Minibinder variants against a Deinococcus glycoside hydrolase

A leucine on a short helix of the target, a glycoside hydrolase from Deinococcus, stood out in this site because both helices of the 82-residue starting minibinder leaned against it. All effects on binding described here, like the structures themselves, were predicted by a model and not measured at the bench.

Target sequence: MSRFPVLLGLGLTATLLSSASQAGGGHVPVTSNPARPAAARPTTATPTPASAATFRNPVLDENFPDPGILRVGKVYHAYSTNGGGANVPHAVSRDLVHWEVTGDAMPVLPPWAIGGRTWAPEVTQIGGGFALYFTALDEASGRQCIGVATAASPAGPFRDASRKPLVCQNGEGGSIDASPFKDADGKRYLLWKNDGNCCSQPTNLYLQPLSADGLKLTGKASALIQNFQLWEGNVIEAPTLYRAGGVYYLLYSAGPYDSDLYAVGYATAPRVTGPYKKAPENPILVSKGAVAGPGHQTVVTDGAGKTWLAYHAWTAPLTSDAVGGYRSLRLDPVTFAGGTVKVAGPTLTPQRAPTP

Starting binder: MSPEEREFRMLRLTIMTRMLAYQGDEIIQAYEDLVSFIKNNDMGSGKNAKKADKMIDNLIKMIKDHARNSKELEQAIEDFLS

Co-folded model of the target and the binder:
């Protein structure tokens, strides 16, 4: 029997909390309108005297939120939440620290998706082609859901002719922040987050097997972790899975995305399906000085095999689109050893550059 | 402890402290949502009664989590000062 007859006697006193927008995954795609930044100027003059190559964050100083990065040959390809009239903004770099925005990797949305809310794209190479996993507003359900599109080139154009999303957890607020993972045995998986924070529900990170071509979910979804630790508040999101030394490292972001409370943490497991144990030292990447709300991380390797964390951050005190802030692309060293993740950041000072 | 380690640990404590306050505000909002739902819907309806039961279960969980998180923060502060 419902507790309702009993609960009608509960007190009604409350102080109204004025929460800012509580979008699950919190990735509002408002571009500041930067034209393409000029490429780093080619120089016909005498080169600067040689020293250890250095860079400063941000590595792309314009709105490029929810970054995903893929290395194809010697070229890095980056993708972001929609902006500047692009559904999936695309940028290229040869060194991870100088980027040129090139255009839209997915200029035509699938029939199920409504424009203006394409979030958190990630691309993986499958065979001779590429698969893009993206979040978009599903017309049928009114929820953000995950799709998959394919292209022959990492620049696109990516196409999805599907009439419905790849995954949409309508009973859990929708599904966002898709992240593909290829395990050591060659099996492919998709990670994502249910969007339960829109709807007073827990947020979980999920894992499910993908077909070998990456276009269908197979088997069963596994809930890996749920929001629990103090620093996470009511939101965990943006999963990145990385395997090193036989350990599965699940990096994730948590907290309100439009705040300097947004941060990065991790959990570890002996198997791709878990059980995952959150690190007691979380969070491992937090706001510092002018760098506000670092998160939505991805792991990328340089030409020498060194691992880097790419992530976005606001510049304090402008931590929302509404107040004229934008989320720049940033890069700092990350290490994975003995079940521990360490990030050397967020940095604003000169850093040793990646090896191309 | 080096000055750099001290600074990072203080940044973590700052985030944890502010998140605890943020969670308190989320509890207030969840309570007000429950009260509004009860006032604006027929609780004699089985569908509405089940939805309100879920909202109550969520609110109770948020309160329990906040109490645990308060203890987590207490311990983290004590560890920093030791």
């Amino acid at each position: 029997m419902s507790r309702f007859p009993v609960l009608l006697g509960l007190g009604l006193t409350a102080t109204l909390l004025s929460s800012a927008s509580q979008a699950g995954g919190g990735h509002v795609p408002v571009t500041s309108n930067p034209a393409r930044p000029a490429a780093a100027r080619p120089t016909t003059a005498t080169p600067t005297p040689a020293s250890a190559a250095t860079f400063r964050n941000p590595v792309l100083d314009e709105n490029f939120p929810d970054p995903g990065i893929l290395r194809v040959g010697k070229v890095y390809h980056a993708y972001s939440t929609n902006g500047g009239g692009a559904n999936v903004p695309h940028a290229v770099s040869r060194d991870l620290v100088h980027w040129e925005v090139t255009g839209d990797a997915m200029p035509v949305l699938p029939p199920w998706a409504i424009g203006g809310r394409t979030w958190a794209p990630e691309v993986t190479q499958i065979g001779g082609g590429f698969a893009l996993y993206f979040t978009a507003l599903d017309e049928a359900s009114g929820r953000q859901c995950i799709g998959v599109a394919t292209a022959a080139s990492p620049a696109g154009p990516f196409r999805d002719a599907s009439r419905k999303p790849l995954v949409c957890q309508n009973g859990e607020g929708g599904s966002i922040d898709a992240s593909p993972f290829k395990d050591a045995d060659g099996k492919r998986y998709l990670l994502w987050k249910n969007d339960g924070n829109c709807c007073s529900q827990p947020t979980n990170l999920y894992l499910q097997p993908l077909s070998a071509d990456g276009l269908k979910l197979t088997g069963k979804a596994s809930a890996l972790i749920q929001n629990f630790q103090l620093w996470e508040g009511n939101v965990i999101e943006a999963p990145t899975l990385y395997r090193a030394g036989g350990v599965y490292y699940l990096l994730y972001s948590a907290g309100p995305y439009d705040s300097d409370l947004y941060a990065v943490g991790y959990a570890t497991a002996p198997r791709v399906t878990g059980p995952y144990k959150k690190a007691p030292e979380n969070p491992i990447l937090v706001s510092k000085g002018a760098v506000a709300g670092p998160g939505h991380q991805t792991v990328v390797t340089d030409g020498a095999g060194k691992t880097w964390l790419a992530y976005h951050a606001w510049t304090a005190p402008l931590t929302s689109d509404a107040v004229g802030g934008y989320r720049s692309l940033r890069l700092d060293p990350v290490t994975f050893a003995g079940g521990t993740v360490k990030v050397a950041g967020p940095t604003l000072t000169p850093q040793r550059a990646p090896t191309p | 402890m080096s000055p750099e380690e001290r600074e990072f640990r203080m940044l973590r404590l700052t985030i944890m402290t502010r998140m605890l306050a943020y969670q308190g505000d989320e509890i207030i909002q969840a309570y007000e949502d429950l009260v509004s739902f009860i006032k604006n819907n027929d609780m004699g309806s089985g569908k509405n009664a089940k939805k309100a039961d879920k909202m109550i279960d969520n609110l109770i969980k948020m309160i329990k989590d906040h109490a645990r998180n308060s203890k987590e923060l207490e311990q983290a502060i004590e560890d920093f000062l030791s």

Each step mutated the incumbent, the best design up to that point, and was compared with it. The first, D25A in binder helix 1, left the ranking about where it was. Neither side chain kept a steady hold on the target. The binder shifted and its D53 lost a salt bridge to target R3, at no evident cost. The starting design remained the incumbent.

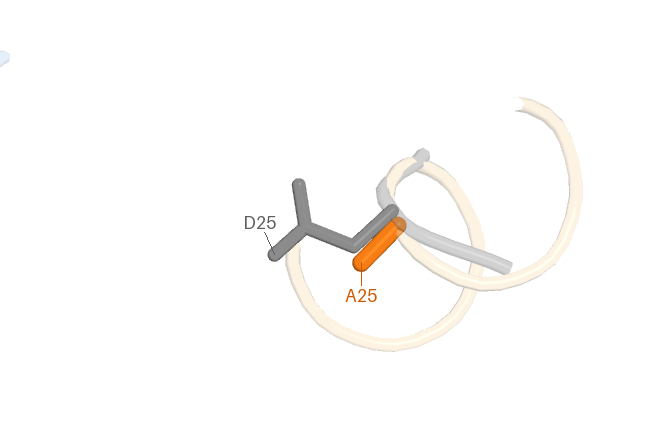
D25A, with the old binder laid onto the new pose, the old side chain gray and the new one orange; target residues, blue in close-ups, are too distant to appear here. These views use one predicted model apiece and draw its polar contacts as dashes; the discussion ignores those that don't recur across predictions.

R12K with L73W also ranked level and was set aside. Lysine kept the arginine's hydrogen bond to the backbone of target E281 and rested against target P283, suggesting that either long, basic side chain could serve. In helix 2, the tryptophan only grazed target L230, as the leucine had.

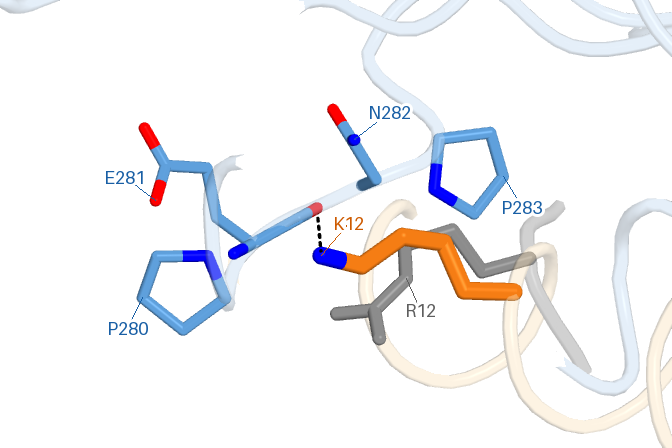
R12K beside target P280, E281, N282 and P283.

F8L made no appreciable difference to the prediction and was not kept. The phenylalanine in helix 1 had lain against target I284, whereas the smaller leucine just brushed P283, I284 and V286. New contacts elsewhere, including a salt bridge from binder E7 to target K288, may have offset the looser fit.

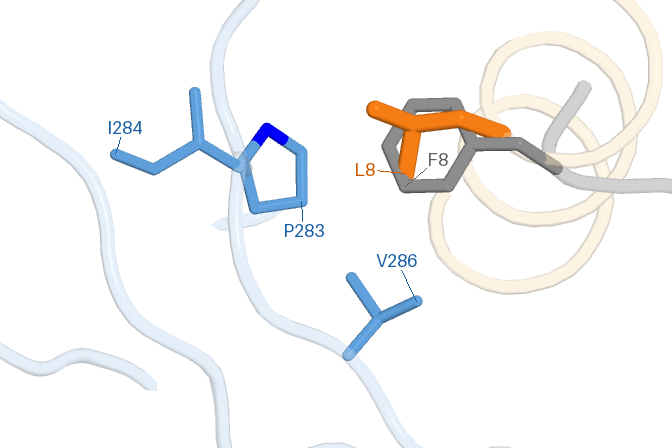
F8L with target P283, I284 and V286.

R18F was computed to be unfavorable and was dropped. The arginine, midway along helix 1, had formed a salt bridge with target D260 and packed against L261. Phenylalanine, which cannot pair with a carboxylate, made only glancing contact with target T15 and L261. The pose also moved, taking binder I38, M43 and A52 off target F4.

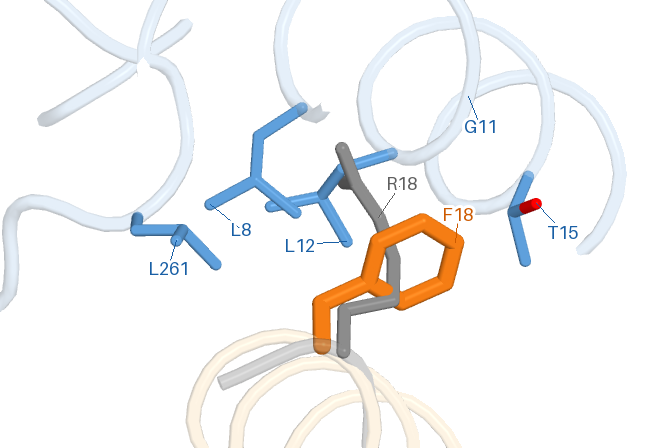
R18F, with the old binder laid onto the new pose, near target L12, T15 and L261.

R18K came out ahead in the prediction and became the incumbent. Lysine preserved both the salt bridge to target D260 and the packing on L261. Taken with the phenylalanine result, this suggested that positive charge mattered here, although the contacts did not explain the advantage over arginine.

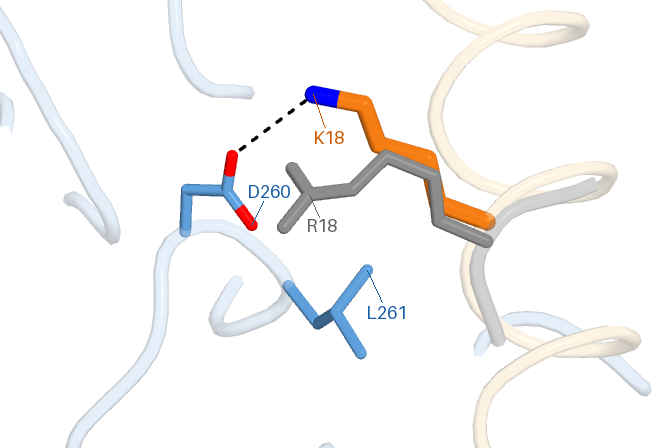
R18K facing target D260 and L261.

With N69L in helix 2, the design was expected to be a weaker binder, so asparagine stayed. Both side chains sat against target L230, but the pose shifted, and binder R68 lost its packing on target F228 while binder L73 reached L230. A more hydrophobic residue apparently did not repay that rearrangement.

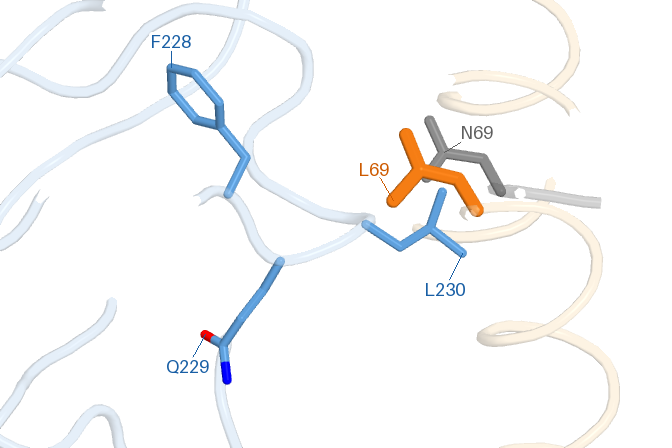
N69L alongside target F228, Q229 and L230.

The helix 1 pair L11D and E32H was computed to be roughly neutral and was not carried forward. Aspartate gave up most of the leucine's packing against target V286 and K288. Histidine settled on target L17, where the glutamate had merely skimmed target S19. A loss and a gain may have cancelled, but neither was tested alone.

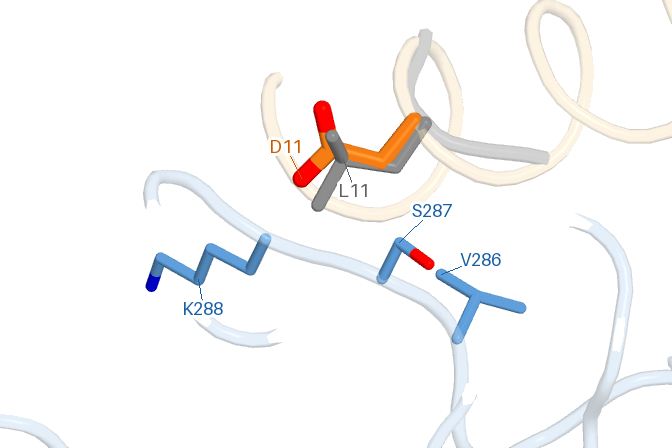
L11D next to target V286, S287 and K288.

Combining R12K with M43A produced a near tie, leaving the incumbent in place. Lysine again held the backbone of target E281 and lay against P283. In the binder's connecting loop, alanine still reached target F4, so the length of the methionine seemed dispensable.

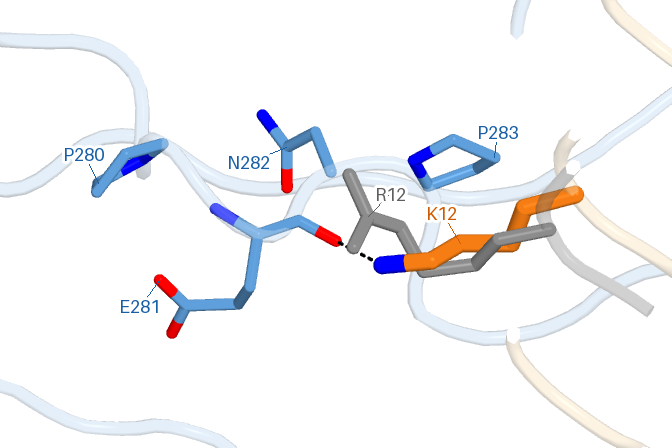
R12K and the target stretch from P280 to P283.

L20A with V35A ranked lower and was discarded. Shortening binder L20 removed most of its contact with target L230, while position 35, further along helix 1, touched the target only lightly before and after. Binder E26 also lost a hydrogen bond to target N234, though new ones formed to target S200. Poorer cover of L230 was a plausible cause, but the paired mutations could not be separated.

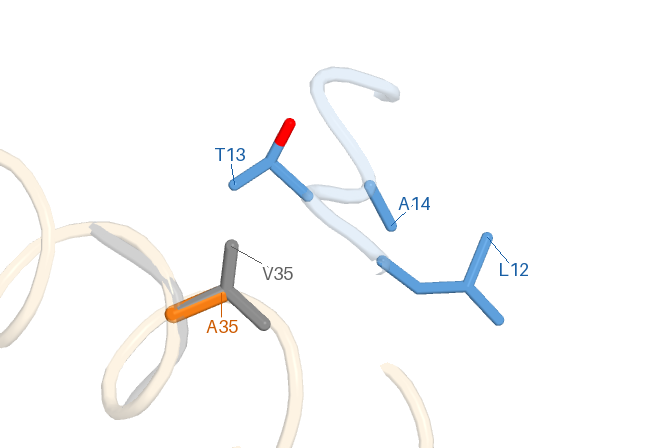
V35A, with the old binder laid onto the new pose, near target L12, T13 and A14.

N69H was computed to be favorable and joined R18K in the incumbent. Where asparagine had simply rested on target L230, histidine packed against both Q229 and L230 and hydrogen-bonded to the backbone of F228. Binder E72 also came to lie on target Q229. The imidazole ring offers a flat surface together with polar nitrogens, which may be why it suited this spot when leucine did not.

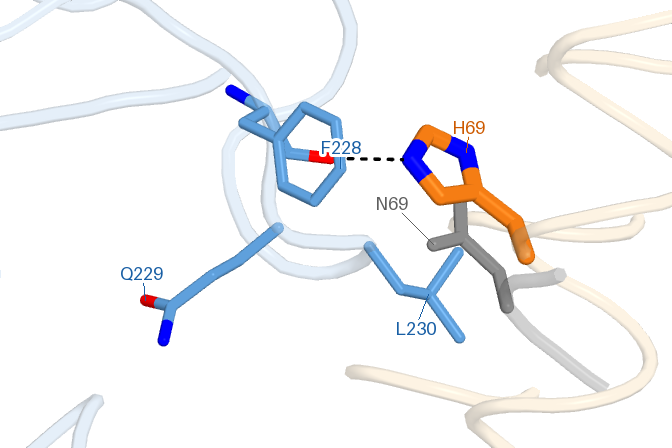
N69H alongside target F228, Q229 and L230.

R12Q and M19Q together came out even with the incumbent and were not adopted. Glutamine 12 traded the arginine's packing for an added backbone hydrogen bond to target P283, keeping the one to E281. Glutamine 19 lost the methionine's contact with target L261 but stayed on L230 and G233 and bonded to the backbone of W231. In the shifted pose, new hydrogen bonds appeared to balance lost packing.

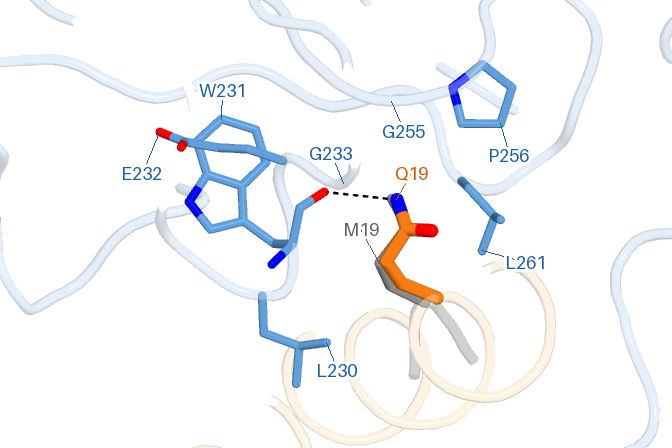
M19Q among target L230, W231, G233, P256 and L261.

L34M with R68L fell behind in the prediction and was rejected. The arginine in helix 2 had packed against target F228 and hydrogen-bonded to its backbone, and leucine did neither. Position 34 lost only a faint touch on target L7, which made R68L the likelier cause, though it was not isolated.

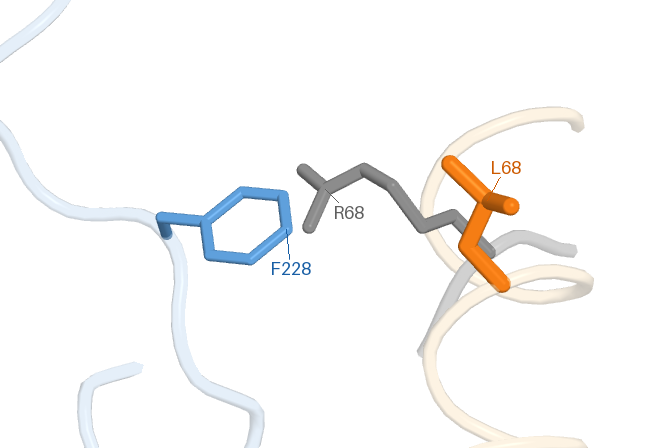
R68L with target F228.

Q23I ranked neither higher nor lower, and the incumbent stood. Like the glutamine, isoleucine hovered at the edge of target L230 and G233 without settling on them. Binder H69 lost its hydrogen bond to the backbone of target F228, with no clear penalty.

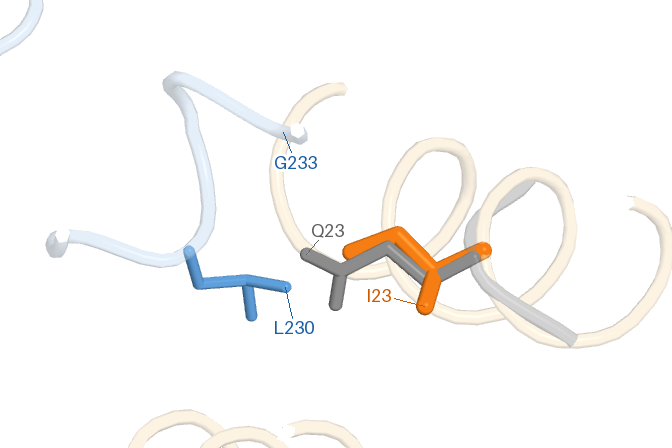
Q23I, with the old binder laid onto the new pose, by target L230 and G233.

The design carrying I15L and Q23L, both in helix 1, was expected to be a stronger binder and became the incumbent. Leucine 15 kept the isoleucine's contact with target V286 and added W231. Leucine 23 packed against target G233, which glutamine in the incumbent and isoleucine in the previous step had only brushed. The pose shifted, bringing binder F8 onto V286 and moving the hydrogen bond of binder H69 from the backbone of target F228 to that of L230. Leucine branches further from the backbone than isoleucine and may have fitted both spots more closely, but the share of each mutation was unresolved.

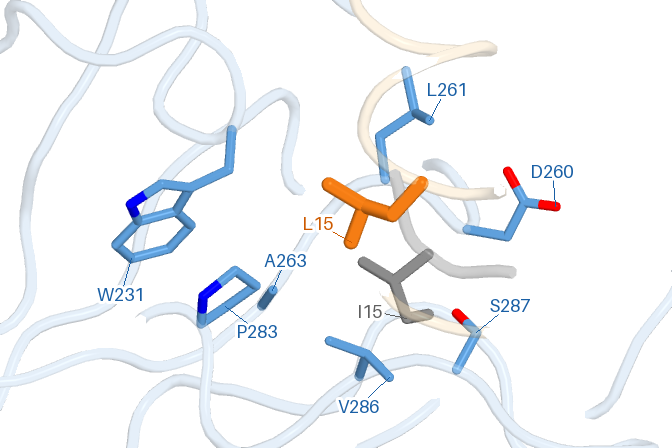
I15L amid target W231, L261, A263, P283 and V286.

The best design overall carried I15L, K18 in place of arginine, Q23L and N69H. It ranked far higher than the start, and its interface was predicted with confidence.

Final binder: MSPEEREFRMLRLTLMTKMLAYLGDEIIQAYEDLVSFIKNNDMGSGKNAKKADKMIDNLIKMIKDHARHSKELEQAIEDFLS

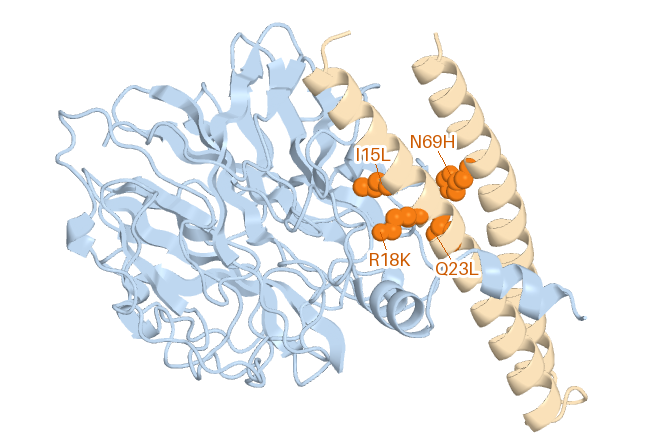
The whole final complex, with the target pale blue, the binder pale orange and the side chains that differ from the start as orange spheres.

The predictions favored a largely hydrophobic face on binder helix 1. F8, L11 and L15 covered the area around target V286, with L15 also reaching W231. Binder M16, M19 and L20 surrounded target L230, while binder Y22 lay on target P256 and L261, and binder L23 on target G233. Beside this face, they favored a positive charge at position 18, lysine above arginine, to pair with target D260. On helix 2 they favored side chains able both to pack and to hydrogen-bond to the backbone of target F228 to L230, as R68, H69 and E72 did. Binder position 12 tolerated lysine or glutamine in the pairs tried, and position 8 tolerated leucine. The changes to avoid were phenylalanine at 18, leucine at 69 and, on the less certain evidence of paired mutations, alanine at 20 and leucine at 68.